Client: The target is bacterial DNA polymerase subunit beta, possibly just one domain: MKSLISISKKIWEERKKYFENYLEHGEKIKRIARDLLSDDLKVLIFGSVVRGDWNANSDIDVLIVSEKFSSNWEENRWVRTHIKRSIGSLSPFQIHLASVEEYESWWKRFVEKNCVEV

The starting nanobody, numbered sequentially along its chain, is: QVQLVETGGGLVQAGGSLRLSCVASGGDVRYILMGWFRQAPGKERDFVAGILRNGSNIYYQDSVKGRFTISRDNAKNTVYLQMNSLKPEDTAVYYCKAKYVDLGGGGAEGSVWGRGTLVTVSS

A model of the two together, with the target as the first chain:
Amino acid sequence: MKSLISISKKIWEERKKYFENYLEHGEKIKRIARDLLSDDLKVLIFGSVVRGDWNANSDIDVLIVSEKFSSNWEENRWVRTHIKRSIGSLSPFQIHLASVEEYESWWKRFVEKNCVEV
Amino acid sequence: QVQLVETGGGLVQAGGSLRLSCVASGGDVRYILMGWFRQAPGKERDFVAGILRNGSNIYYQDSVKGRFTISRDNAKNTVYLQMNSLKPEDTAVYYCKAKYVDLGGGGAEGSVWGRGTLVTVSS
Repeated sequence: MKSLISISKKIWEERKKYFENYLEHGEKIKRIARDLLSDDLKVLIFGSVVRGDWNANSDIDVLIVSEKFSSNWEENRWVRTHIKRSIGSLSPFQIHLASVEEYESWWKRFVEKNCVEV
Repeated sequence: QVQLVETGGGLVQAGGSLRLSCVASGGDVRYILMGWFRQAPGKERDFVAGILRNGSNIYYQDSVKGRFTISRDNAKNTVYLQMNSLKPEDTAVYYCKAKYVDLGGGGAEGSVWGRGTLVTVSS
């Protein structure tokens, strides 16, 4: 029988792979989002993963910017769920959705210094 | 329906301090991003400070950096703005803004503004 310590270590090792390969996962997220939205969209990864100071409790924040999000918030709700399902629902990825207006007026300030565009 | 209510505004002398609070209520929602904007007389509404749910991603407009501190209490759905070393040019109506996820609506997102609270800094 595996100990609780052995199980916790395995979970941590699985999460670590997401951080080590975050750009590959980011590219997958962009492909999925483009397929779902049929849109010319922007995908940015930001936060501790980009700075390099992440730990097991960190999130990998992803911002998806699309003009489609400005027209109908209700219709866009499934984008985040679909992406999470595709990359692994237990992954550290946190998917944020923004209209172009929200990006320019608010989100851009959070990401501009410490992000990678996919 | 989600509502934001700002409190803590008032009249203060230059060099003084104020603490603004913004309480979010209504709906079955999770608040993702909360922040403060301000509108001075004759000016457009301008960003002041913002904070993500996890508290580790905080941003300040350069003009307030080092003087203002944003924080949040997720249990109370409240965001605070501690304003120190206030200057007359900080005089404005301060608005809270929140971006949220509707947990009862299958994860739909929305945003909302508060009604604002006036801060007047006298010389």

Consultant: All structures here are predicted, and the binding outcomes are computed from them rather than measured.

Client: What is the net effect of Y59S with V101D?

Consultant: No net effect is predicted, so the starting design remains the reference. In CDR2, Y59 lies against target R109 and F110; serine keeps F110 and hydrogen-bonds to the R109 backbone. In CDR3, aspartate adds a salt bridge to valine's contact with target R80, perhaps offsetting the lost ring.

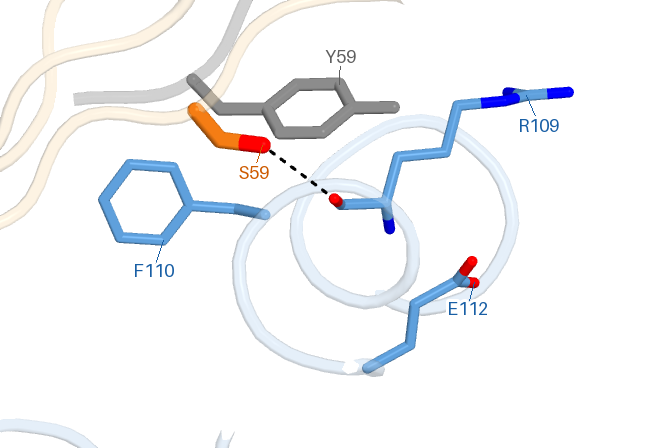
Y59S near target R109 and F110, with the old side chain gray, the new orange and target residues blue. Here and below, any dashes link polar atoms that lie close in one sampled model; the discussion ignores those that don't recur across predictions.

Client: True or false: N57T with K97P weakens binding.

Consultant: True, it is predicted to weaken. CDR2's N57 hydrogen-bonds to target D61, whereas threonine only grazes target F110. Proline keeps K97's contact with target W106 but may strain the base of CDR3. Either edit could be responsible.

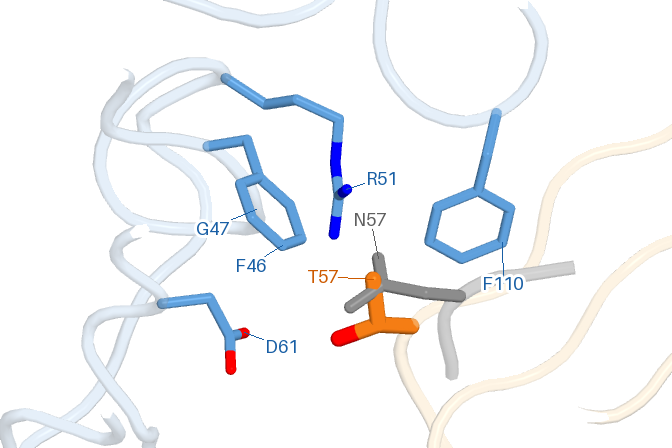
N57T near target D61 and F110.

Client: Should we expect Y59E with V101A to improve the binder?

Consultant: No, expect no meaningful change. Glutamate retains the contacts with target R109 and F110 and pairs with target K113, while the smaller alanine nearly loses target R80. These may cancel, and the reference stands.

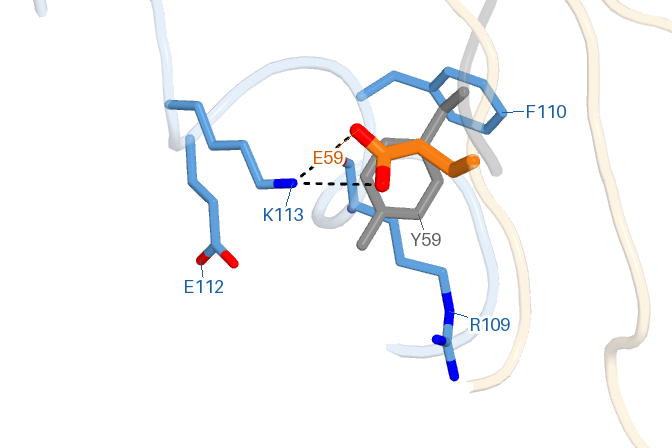
Y59E near target R109, F110 and K113.

Client: What does E109D alone do to binding?

Consultant: It gives a predicted gain and becomes the reference. This CDR3 acid keeps its salt bridge to target R80, but the shorter side chain trades packing on target W73, R80 and L97 for N76. Binder G107 also loses its backbone bond to R80, so the contacts don't readily explain the gain.

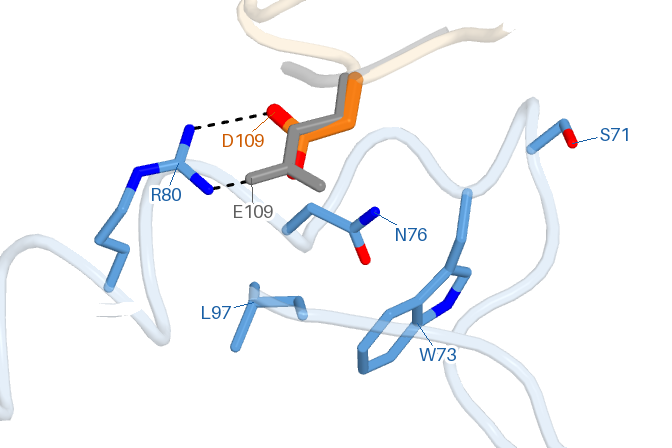
E109D near target W73, N76, R80 and L97.

Client: True or false: G105P with S111L makes a weaker binder.

Consultant: False, the model makes it stronger, and both CDR3 edits carry forward. Where glycine merely brushes target R77, proline forms a backbone hydrogen bond to it and rests on target W78. Leucine exchanges serine's hydrogen bond to target S71 for packing on target E102 and W106. A stiffer loop and more buried nonpolar surface could both help.

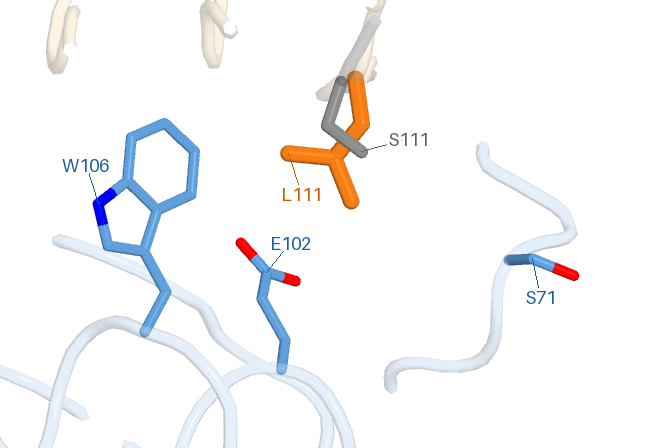
S111L near target S71, E102 and W106.

Client: Would P105E be an improvement?

Consultant: No, expect a decline. Glutamate still touches target W78, but the backbone bond to target R77 disappears. In this setting, proline may hold the loop in a shape that permits that bond.

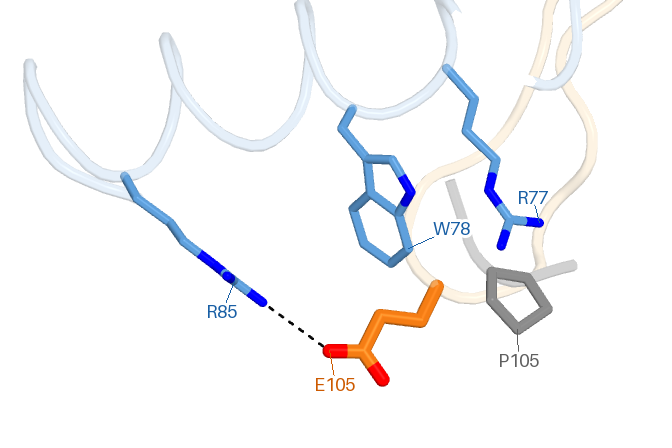
P105E near target R77 and W78.

Client: What is the net result of G50E with G106Y?

Consultant: A large predicted loss, with no reliable bound structure. In the reference, CDR2's G50 sits just beside target F110, and CDR3's G106 bonds backbone to backbone with target W78. Either site may lack room for a big side chain, but that is only an inference.

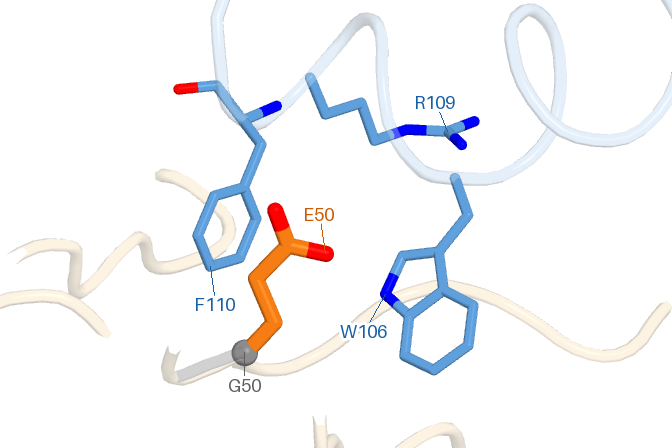
G50E, overlaid on the reference pose, near target W106, R109 and F110.

Client: True or false: L33H with G106Y weakens binding.

Consultant: True, it is predicted to be much weaker, and the binder shifts position. CDR1's L33 nestles against target W106, W107 and F110; the more polar histidine keeps only W107. Tyrosine loses glycine's bond to target W78 and finds no lasting partner. Both variants containing G106Y fare badly, though neither isolates it.

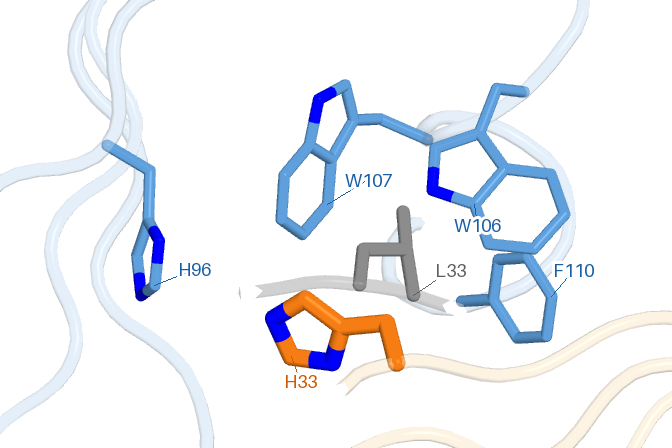
L33H near target W106, W107 and F110.

Client: Should S56D with K97F improve things?

Consultant: Yes, improvement is expected, making this the reference. Phenylalanine, like lysine, contacts target W106, and an uncharged ring plausibly suits tryptophan better. In CDR2, serine has no consistent partner, while aspartate just reaches target R51. Binder N57 also gains a hydrogen bond to R51, and framework F47 meets target F110. Neither edit can claim sole credit.

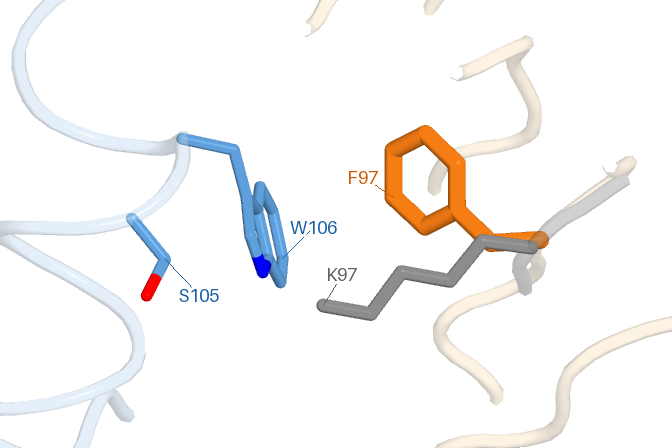
K97F near target S105 and W106.

Client: How does binding change with N57F and Y59Q?

Consultant: The prediction is a large loss. Phenylalanine keeps contact with target F46 and F110 but cannot make asparagine's hydrogen bonds to target R51 and D61. Glutamine bonds to the F110 backbone yet gives up tyrosine's packing on target R109. CDR3 also loses bonds to target R77, so the damage may extend beyond the edited loop.

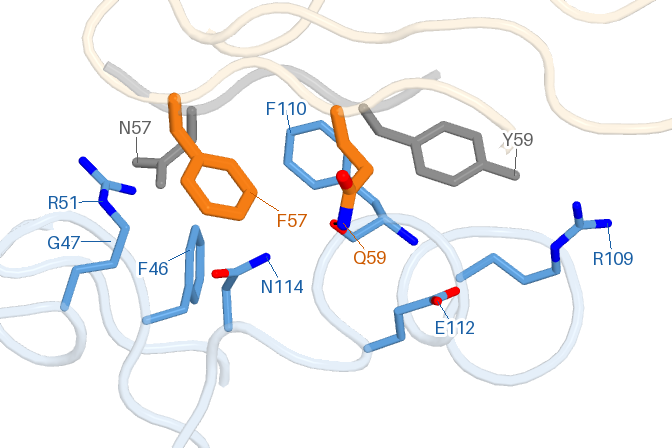
N57F and Y59Q near target F46, R51, R109 and F110.

Client: True or false: I51R with N54I lowers affinity.

Consultant: True, predicted affinity falls sharply. CDR2's N54 hydrogen-bonds to target D59, which isoleucine's side chain cannot do. Binder position 51 hardly meets target F110 with either residue, though arginine might disturb the nanobody's own packing.

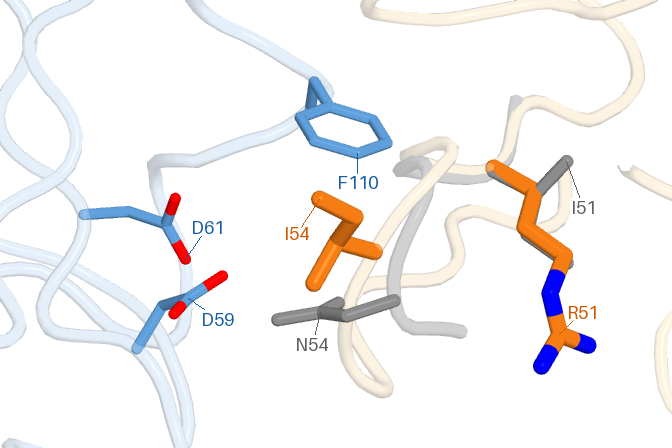
N54I and I51R near target D59, D61 and F110.

Client: Can we expect better from L52N with P105E?

Consultant: Yes, a gain is expected, and both edits enter the reference. In CDR2, asparagine swaps leucine's packing on target F46 and F110 for a hydrogen bond to target D61, which binder N57 relinquishes. Binder R53 gains a salt bridge to target D59. Glutamate replaces proline's contacts with a salt bridge to target R77. P105E alone brought a predicted decline, which points toward L52N, although the reference has changed since then.

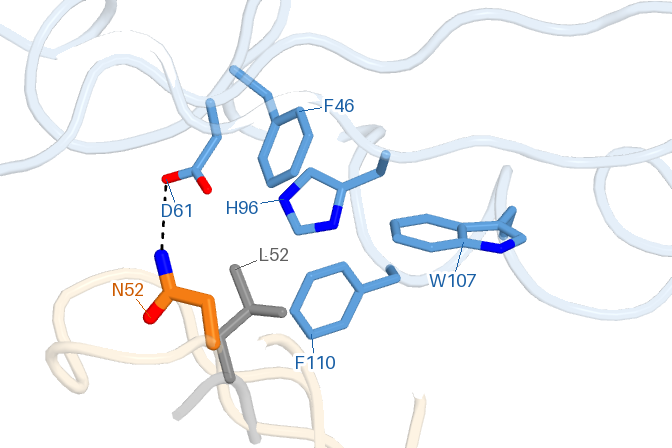
L52N near target F46, D61 and F110.

Client: What is the overall effect of I32V with G110V?

Consultant: A predicted gain, so this becomes the reference. CDR1's position 32 touches target Q94 and H96 either way, and CDR3's position 110 goes from skimming target W73 to no stable contact. The benefit may be indirect: binder E105 moves its salt bridge from target R77 to R80, and binder N52 settles against target F110.

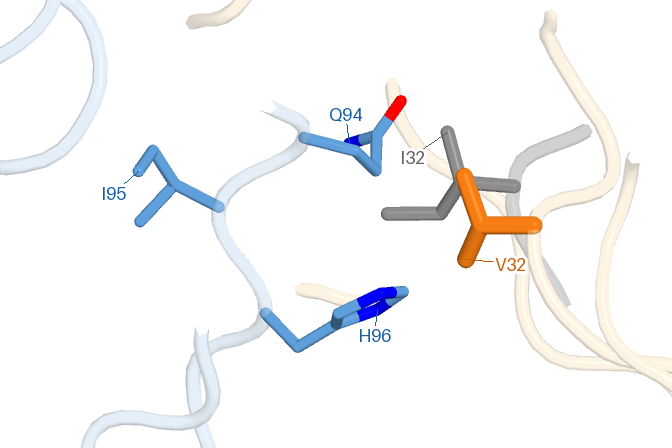
I32V near target Q94 and H96.

Client: True or false: R30S with G104K weakens the interaction.

Consultant: True, according to the prediction. Serine drops the hydrogen bond from CDR1's R30 to target Q94. Lysine finds no partner where glycine grazes target T81, and neighbouring binder E105 loses its bonds to target R80 and T81. The added positive charge may be unwelcome near R80.

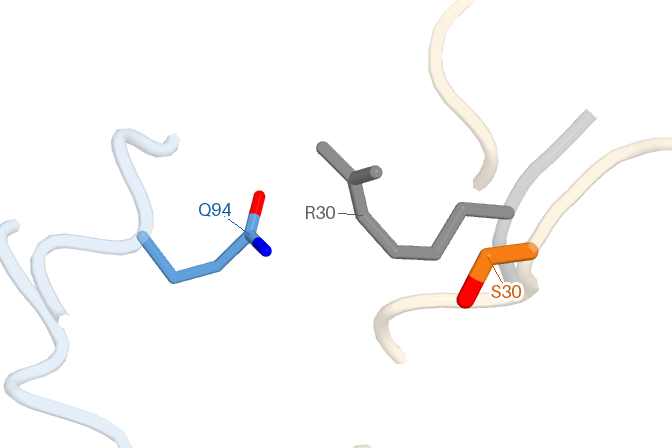
R30S near target Q94.

Client: Should we expect R30K with L33S to help?

Consultant: No, expect a steep decline. Lysine keeps the charge but loses the hydrogen bond to target Q94. Serine scarcely reaches target W106 and W107 and loses F110, probably leaving a gap where leucine fits. Binder E105 also lets go of target R80.

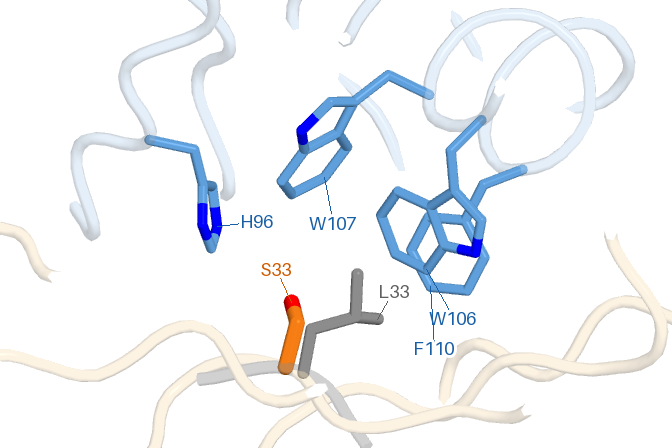
L33S near target W106, W107 and F110.

Client: What is the net effect of N57Y with V101Q?

Consultant: Essentially none is predicted, so the reference stays. Tyrosine preserves asparagine's packing on target F46, G47 and F110 and its bond to the F110 backbone, trading a hydrogen bond to target N114 for one to the target V111 backbone. Glutamine stays against target R80 and bonds to target Q94 and I95, but binder R30 loses Q94. An aromatic ring can thus be accommodated at 57 here.

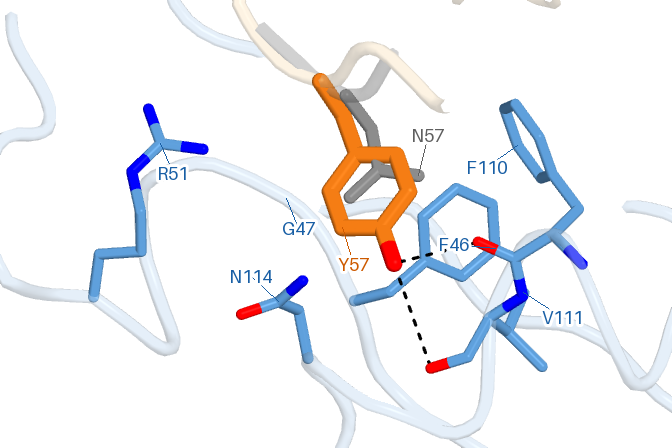
N57Y near target F46, F110, V111 and N114.

Client: Which design is best overall?

Consultant: The one carrying I32V, L52N, S56D, K97F, G105E, E109D, G110V and S111L. It is predicted to bind far better than the start, with a confidently modelled interface: QVQLVETGGGLVQAGGSLRLSCVASGGDVRYVLMGWFRQAPGKERDFVAGINRNGDNIYYQDSVKGRFTISRDNAKNTVYLQMNSLKPEDTAVYYCFAKYVDLGEGGADVLVWGRGTLVTVSS

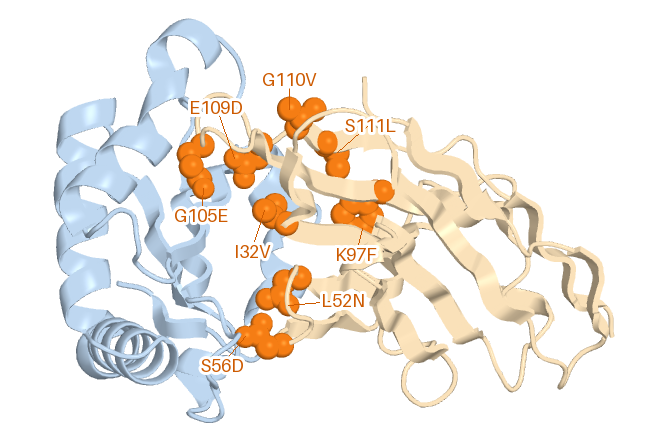
The final complex, with the target pale blue, the binder pale orange and side chains that differ from the start as orange spheres.

Client: What does this target want from a binder?

Consultant: The predictions favor nonpolar and aromatic side chains against target W106, W107 and F110, supplied by binder L33, F37, F47 and F97. They favor hydrogen-bond donors and positive charge facing target D59 and D61, from binder N52, R53 and N54. Target R80 suits the binder's acids at 105 and 109, with G106 and G107 bonding through their backbones, while binder R30 reaches target Q94.

Binder positions 57, 59 and 101 tolerate some substitutions, without a predicted gain. The predictions argue against small or polar residues at 33, bulk at 50 or 106, and removing the hydrogen bonds at 30 or 54. Those warnings all come from paired edits, so each is tentative for any single position.